Biochemist: The target is a DUF4259 domain-containing protein from Actinomycetes: MGAWGSGPFENDGAGDLIASIGHGDFTFESAEWAFEDDYLEVDGGQIAVALLELVLIVRADRKRDPAVEELALDAFADALTSERLTWLIEMVERTIASTDSELFELWDEQGPEELAAWRIPVVDGLEDLRVLSV

The starting nanobody, numbered sequentially, is: QVQLQESGGGLVQAGGSLRLSCAASGSSFIFYKMGWYRQAPGKQRELVAHSTSDGSTLYADSVKGRFTISRDNAKNTVYLQMNSLKPEDTAVYYCNAFEIDSDAELYDYWGQGTQVTVSS

The predicted pose of the binder on its target:
């Protein structure tokens, strides 16, 4: 799955997202194609979870993860809209669902403790995002 | 079953203060994320203040600097100190709590609400 931990930036999908933001190439439209199919591939799930953490950093004053400490987030923050926050809630919900999510399936294959270690922080952060979008 | 009970609502003049309390009782849940929402007639329920996953607090822009949330973990009680109240703060205030279990299942609880009315 291209991951070295269960954290939001400890994977290849997040690495690609960070690079895209750093180069000024990221758009929400460029991420949306990953979510067009009913079956969500691992890269899409990793992007959704990484986006969740970035939104919490810029909107909820969450302490920056070292992986993104030097990342310029002004343009990213300016691109956030109510519609995009609603979209992201849905994509994170798909990512953590027990069906049609490759990322869920791969963590589930590691066993219940590894699945929970990944999933609990994502559910917790997702609830913070829901609070922001009310 | 977890039950949330709000208290401290009432009628107050603009510029005045109120302190709301919300106590959790029932099950042995010790660590909830707790906070406050409000709903004015004809409007959607909106955030007032809530704890976040990293232990900080999120406030709605409309209440920042005037309202303060605090928590007594020994009593499983959250407080909302409301200062410099304005007529637009008039609403039913709801206590909200949630927890996430070891299977990553979210359990969400709401109080019945307490009326706050701010007269001009």
């Amino acid at each position: 799955m291209g991951a070295w931990g269960s954290g939001p930036f400890e994977n290849d999908g997040a690495g690609d997202l960070i690079a895209s933001i750093g180069h000024g190439d990221f758009t929400f439209e460029s991420a949306e194609w990953a979510f067009e199919d009913d079956y969500l591939e691992v890269d899409g799930g990793q992007i959704a979870v990484a986006l969740l953490e970035l939104v919490l950093i810029v909107r909820a004053d969450r302490k920056r993860d070292p992986a993104v400490e030097e990342l310029a987030l002004d343009a990213f923050a300016d691109a956030l809209t109510s519609e995009r926050l609603t979209w992201l809630i849905e994509m994170v919900e798909r990512t953590i669902a027990s069906t049609d999510s490759e990322l869920f399936e791969l963590w589930d294959e590691q066993g219940p403790e590894e699945l929970a270690a990944w999933r609990i922080p994502v559910v917790d952060g997702l609830e913070d995002l829901r609070v922001l979008s009310v | 079953q977890v039950q949330l009970q709000e208290s401290g609502g009432g009628l107050v003049q603009a510029g005045g203060s109120l302190r709301l309390s919300c106590a959790a009782s029932g099950s042995s849940f010790i660590f909830y994320k707790m906070g406050w929402y409000r709903q004015a007639p004809g409007k959607q329920r909106e955030l007032v203040a809530h704890s976040t996953s990293d232990g900080s607090t999120l406030y709605a822009d409309s209440v920042k600097g005037r309202f303060t949330i605090s928590r007594d973990n020994a009593k499983n009680t959250v407080y909302l100190q409301m200062n410099s109240l304005k007529p637009e703060d008039t609403a039913v205030y709801y206590c909200n709590a949630f927890e996430i279990d070891s299977d990553a299942e979210l359990y969400d609880y709401w109080g019945q609400g307490t009326q706050v009315t701010v007269s001009s």

Structural biologist: All structures here, and all verdicts on binding, are computed rather than measured.

Biochemist: The first design has leucine in place of both Phe98, which rests on target Glu127, and Ser102, which grazes target Ala116 and Ile120. Gain, loss or neutral?

Structural biologist: A predicted gain, making this the reference. Both leucines keep the old contacts, so the cause is unclear.

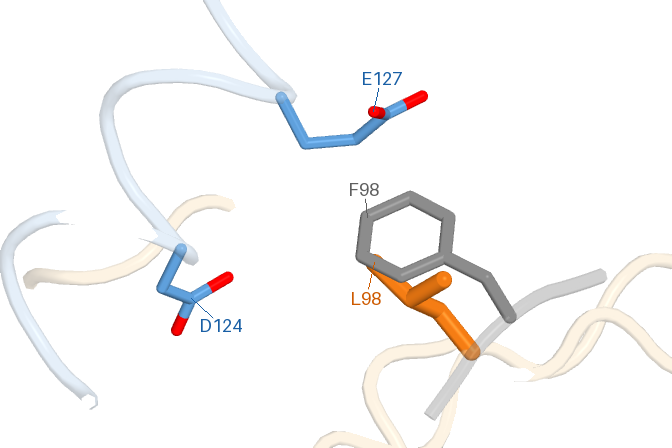
Leucine in place of Phe98 near target Asp124 and Glu127, with old side chains gray, new ones orange and the target blue. The close-ups each come from a single predicted structure, whose polar contacts are dashed; a bond that most other predictions lack is treated as absent in the text.

Biochemist: Lys33 forms salt bridges with target Asp124 and Asp128; Leu102 brushes target Ile120. Is histidine in place of Lys33, with phenylalanine in place of Leu102, beneficial?

Structural biologist: No, it is predicted to be very detrimental, and no reliable pose emerges. Histidine, shorter and mostly uncharged, probably serves those carboxylates poorly, though phenylalanine may contribute.

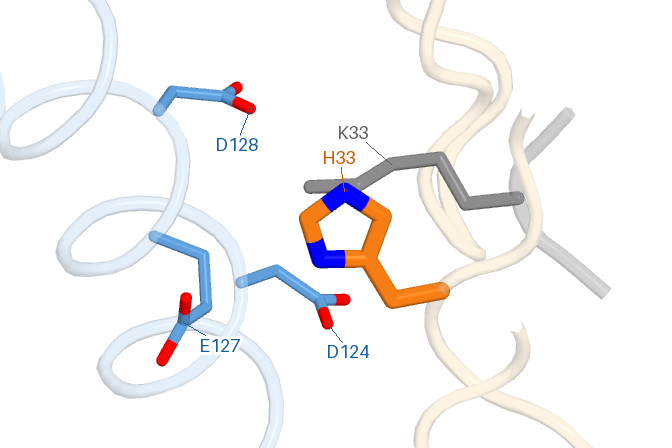
Histidine in place of Lys33, with target Asp124, Glu127 and Asp128.

Biochemist: Ser51 skims target Asp128; Leu58 lies against target Ala60, Val131 and Leu132. How do histidine in place of Ser51 and tyrosine in place of Leu58 compare?

Structural biologist: The design is predicted to underperform the reference. His51 makes no lasting contact and Tyr58 keeps only target Ala60, suggesting the ring fits this hydrophobic patch poorly.

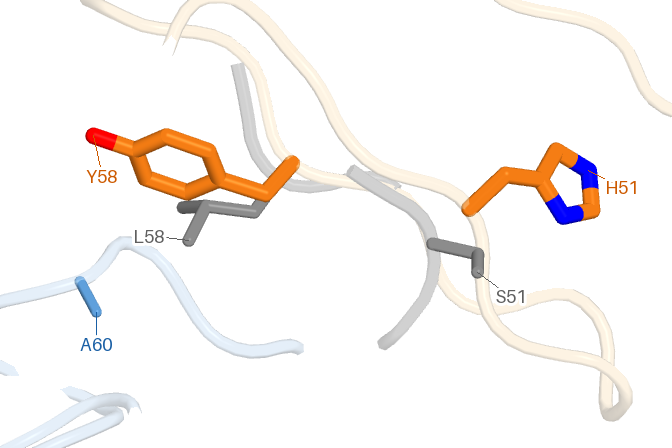
Tyrosine in place of Leu58 and histidine in place of Ser51, with target Ala60.

Biochemist: Ser53 hydrogen-bonds to target Arg62; Leu106 touches target Val123. With arginine in place of Ser53 and valine in place of Leu106, would binding remain the same?

Structural biologist: No, it is predicted to increase, and both edits carry forward. Val106 meets target Glu127. Arg53 reaches target Glu53 for a salt bridge and hydrogen-bonds to the backbone of target Pro121, plausibly outweighing repulsion from target Arg62.

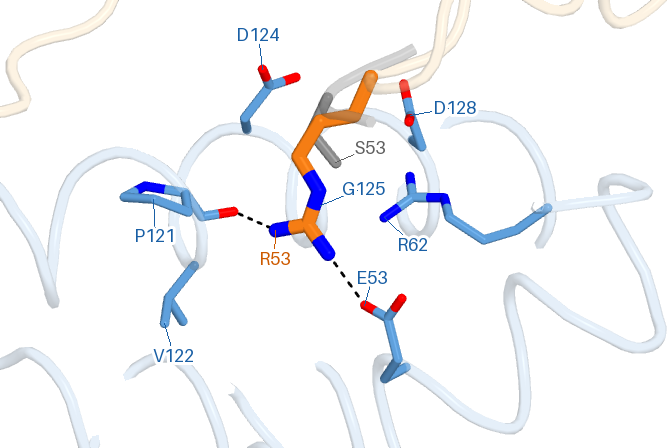
Arginine in place of Ser53, with target Glu53, Arg62, Pro121 and Asp124.

Biochemist: Thr52 contacts target Asp128, Ile100 covers target Val123 and Asp124, and Asp101 grazes target Ile120. Do alanine in place of Thr52, leucine in place of Ile100 and glutamate in place of Asp101 improve or spoil binding?

Structural biologist: They are predicted to spoil it badly, leaving the placement uncertain. Lost packing at 52 or 100 might matter, but the edits are inseparable.

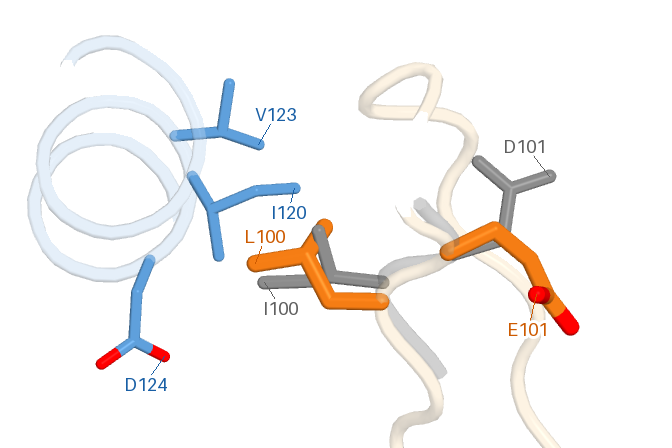
Leucine in place of Ile100 and glutamate in place of Asp101, with target Ile120, Val123 and Asp124.

Biochemist: Asp54 lies against target Arg62, Leu58 on its hydrophobic patch, and Ala104 against target Arg119 and Ile120. Is asparagine in place of both Asp54 and Ala104, with glutamine in place of Leu58, an upgrade or a downgrade?

Structural biologist: A steep predicted downgrade, without a trustworthy pose. Polar amides at 58 and 104 may suit those nonpolar contacts poorly.

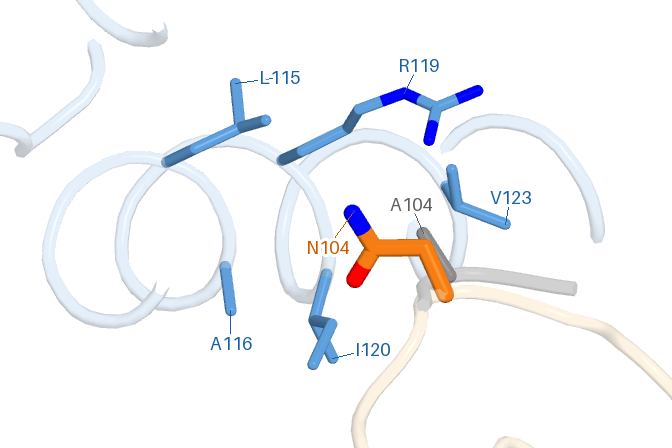
Asparagine in place of Ala104, with target Arg119 and Ile120.

Biochemist: Take phenylalanine in place of Leu58, on that same patch, plus isoleucine in place of Asp101 and methionine in place of Leu102, both at the fringe of target Ile120. Gain, loss or neutral?

Structural biologist: A large predicted loss, with no convincing complex. A ring at 58 is again a suspect, among three.

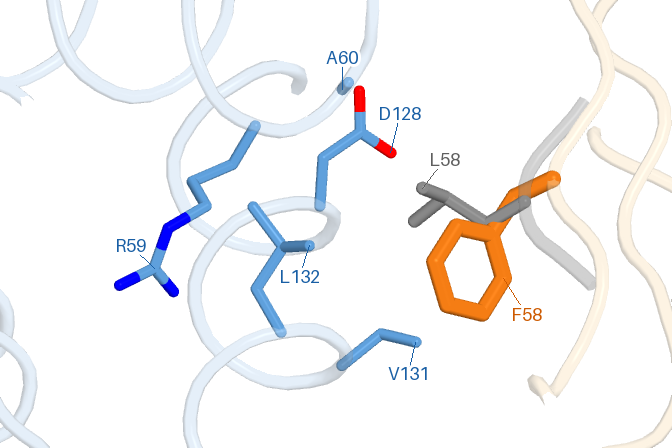
Phenylalanine in place of Leu58, with target Ala60, Val131 and Leu132.

Biochemist: Ser56 hydrogen-bonds to the backbone of target Ala60, which Leu58 also touches. Is asparagine in place of Ser56, with serine in place of Leu58, beneficial?

Structural biologist: No, it is predicted to be detrimental. The binder shifts, Asn56 loses the bond, and Ser58 only skims target Ala60 and Asp61. Serine is probably too small and polar to cover the patch.

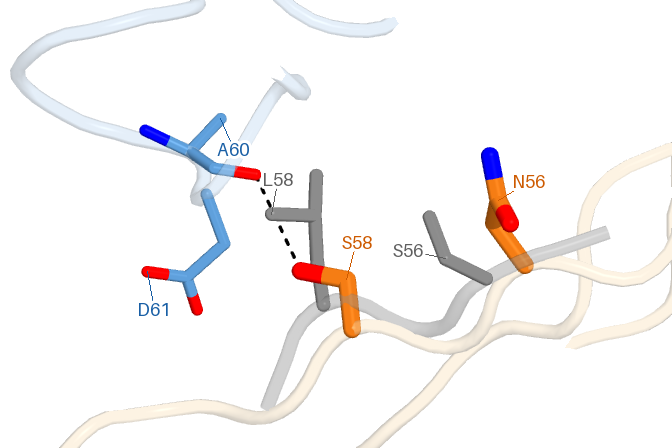
Serine in place of Leu58 and asparagine in place of Ser56, with target Ala60 and Asp61.

Biochemist: Asp54 touches target Arg62, Glu99 has no regular partner, and Ala104 meets target Arg119 and Ile120. How do asparagine in place of Asp54, arginine in place of Glu99 and leucine in place of Ala104 compare?

Structural biologist: The design is predicted to far outperform the reference and replaces it. The pose moves: Leu104 settles on target Ile96 and Ala97, and Lys33 adds a salt bridge to target Glu127. Asn54 and Arg99 only brush target Asp124 and Glu127, respectively. Hydrophobic packing and less negative charge facing an acidic helix could both help.

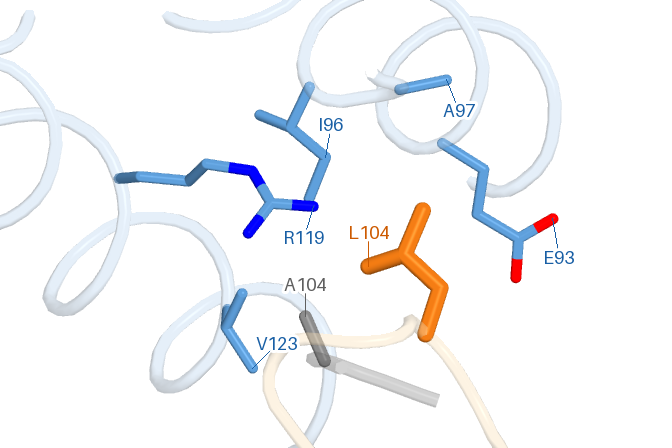
Leucine in place of Ala104, with target Ile96 and Ala97.

Biochemist: Thr57 has no steady contact, while Ile100 now spans target Val123, Leu126, Glu127 and Arg130. With leucine in place of both, would binding remain the same?

Structural biologist: No, it is predicted to decrease. Leu57 finds no partner, Leu100 loses target Arg130, and Leu104 loses target Ala97. Thinner packing may be responsible.

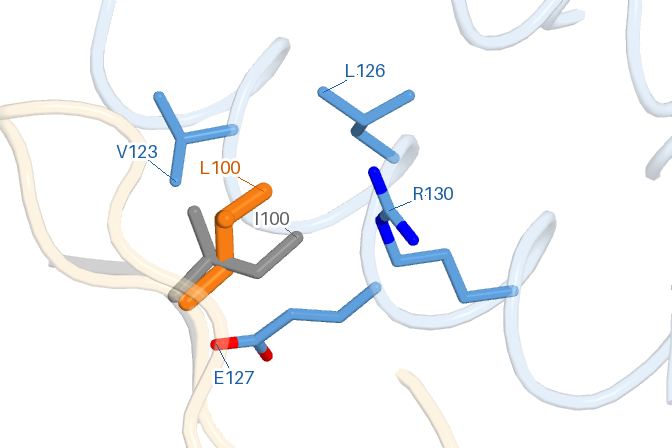
Leucine in place of Ile100, with target Val123, Leu126, Glu127 and Arg130.

Biochemist: Arg53 pairs with target Glu53 and Asp124, Arg99 grazes target Glu127, and Leu104 sits on target Ile96 and Ala97. Do tyrosine in place of Arg53, lysine in place of Arg99 and valine in place of Leu104 improve or spoil binding?

Structural biologist: They are predicted to spoil it severely; no dependable pose remains. Tyrosine cannot form those salt bridges, and valine may fall short of leucine's contacts.

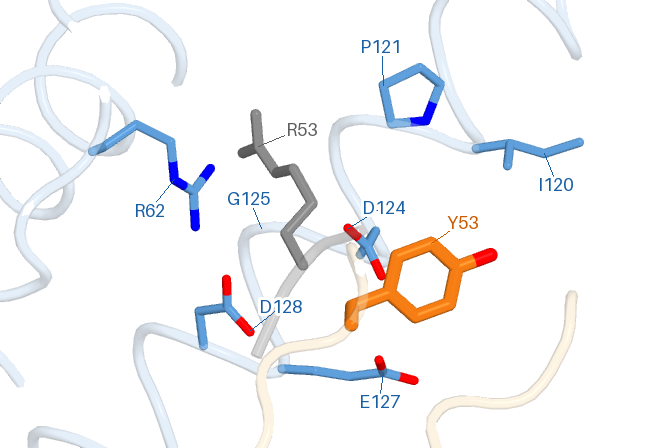
Tyrosine in place of Arg53, with target Arg62, Asp124 and Asp128.

Biochemist: Thr52 touches target Asp128, Leu58 target Ala60 and Leu132, and Ile100 target Val123, Leu126, Glu127 and Arg130. Is leucine in place of both Thr52 and Ile100, with isoleucine in place of Leu58, an upgrade or a downgrade?

Structural biologist: Neither; a predicted sideways move, so the reference stays. Leu52 adds target Val131, perhaps offsetting a looser Ile58 and Leu100's loss of target Arg130.

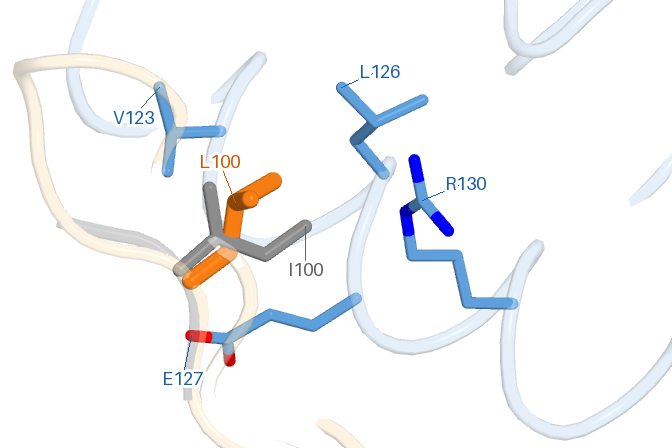
Leucine in place of Ile100, with target Val123, Leu126, Glu127 and Arg130.

Biochemist: Ile30 and Ser56 now lack steady partners, and Leu58 contacts target Ala60 and Leu132. Take threonine in place of Ile30, asparagine in place of Ser56 and isoleucine in place of Leu58. Gain, loss or neutral?

Structural biologist: A predicted gain, and the new reference. Thr30 stays free, Asn56 brushes target Asp61 and Arg62, and Ile58 keeps only target Ala60. Those contacts explain little, though Arg53 newly packs against target Leu56 and Asp128.

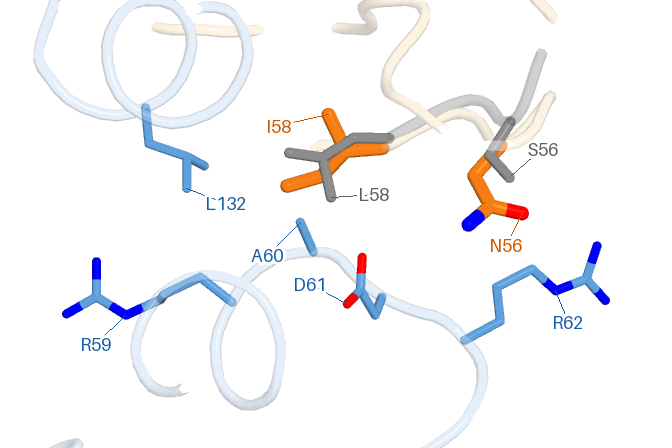
Isoleucine in place of Leu58 and asparagine in place of Ser56, with target Ala60, Asp61 and Arg62.

Biochemist: Lys33 bridges target Asp124, Glu127 and Asp128, Asp101 skims target Val123, and Leu102 covers target Ile120 and Val123. Are threonine in place of Lys33, isoleucine in place of Asp101 and histidine in place of Leu102 beneficial?

Structural biologist: No, they are predicted to be strongly detrimental. Ile101 changes little, but Thr33 forms no salt bridges and His102 keeps only a backbone bond to target Arg119. Lost charge pairing and packing probably both count.

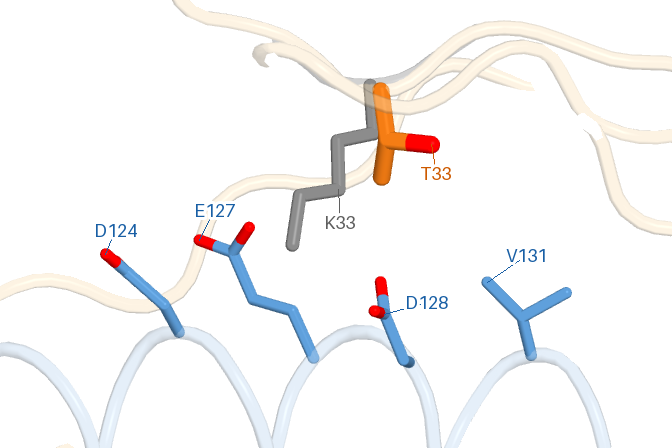
Threonine in place of Lys33, with target Asp124, Glu127, Asp128 and Val131.

Biochemist: Arg53 now bridges target Glu53 and Asp61, Ile100 lies along the acidic helix, and Asp101 grazes target Val123. How do lysine in place of Arg53, histidine in place of Ile100 and isoleucine in place of Asp101 compare?

Structural biologist: The design is predicted to fall far below the reference, with no credible pose. Lysine keeps the charge but lacks arginine's broad bonding group, and histidine may pack poorly at 100.

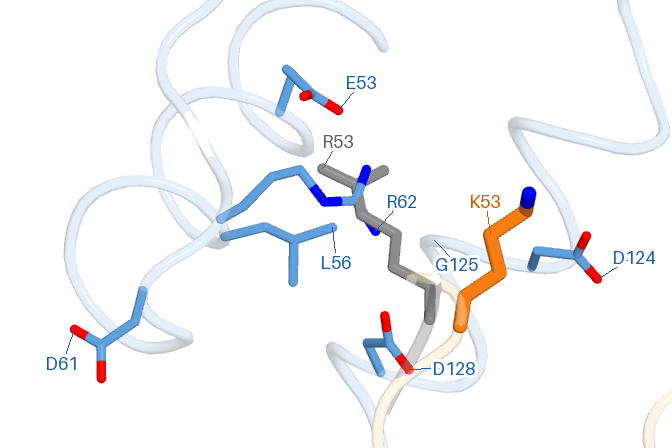
Lysine in place of Arg53, with target Glu53, Leu56 and Asp61.

Biochemist: Arg99 brushes target Glu127; Ile100 contacts target Val123, Leu126, Glu127 and Arg130. With tyrosine in place of Arg99 and threonine in place of Ile100, would binding remain the same?

Structural biologist: No, it is predicted to drop sharply. Tyr99 still grazes target Glu127, but without a charge. Thr100 hydrogen-bonds to target Arg130 yet loses target Leu126, apparently a poor trade.

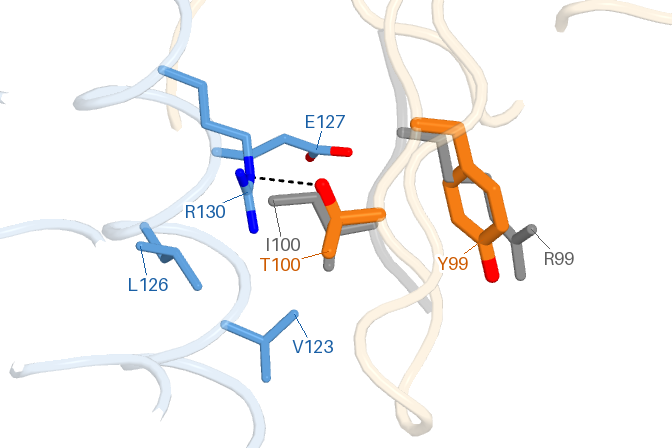
Threonine in place of Ile100 and tyrosine in place of Arg99, with target Val123, Leu126, Glu127 and Arg130.

Biochemist: Which design is best overall?

Structural biologist: The reference that gains Thr30, Asn56 and Ile58, confidently modelled and predicted to bind far better than the start: QVQLQESGGGLVQAGGSLRLSCAASGSSFTFYKMGWYRQAPGKQRELVAHSTRNGNTIYADSVKGRFTISRDNAKNTVYLQMNSLKPEDTAVYYCNALRIDLDLEVYDYWGQGTQVTVSS

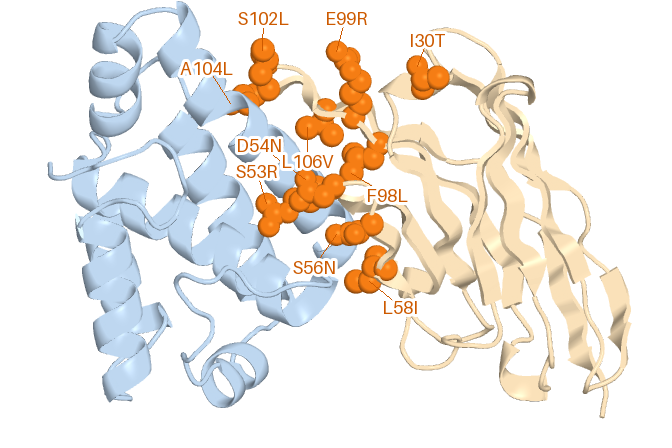
The final complex, target pale blue and binder pale orange, with side chains differing from the start as orange spheres.

Biochemist: What does this target want from a binder?

Structural biologist: The predictions favor long, positive side chains facing its acids: Lys33 for target Asp124, Glu127 and Asp128, and Arg53 for target Glu53 and Asp61. They also favor aliphatic packing: Ile100 and Leu102 around target Val123, Leu104 on target Ile96 and Ala97, and leucine or isoleucine at 58 on target Ala60. Framework residues Tyr37, Leu47 and Trp110 cover target Val131 and Val134.

They disfavor designs that remove the charge at 33 or 53, put rings or polar residues at 58, or make 100 polar. Since the edits all come in groups, each single-position preference remains an inference.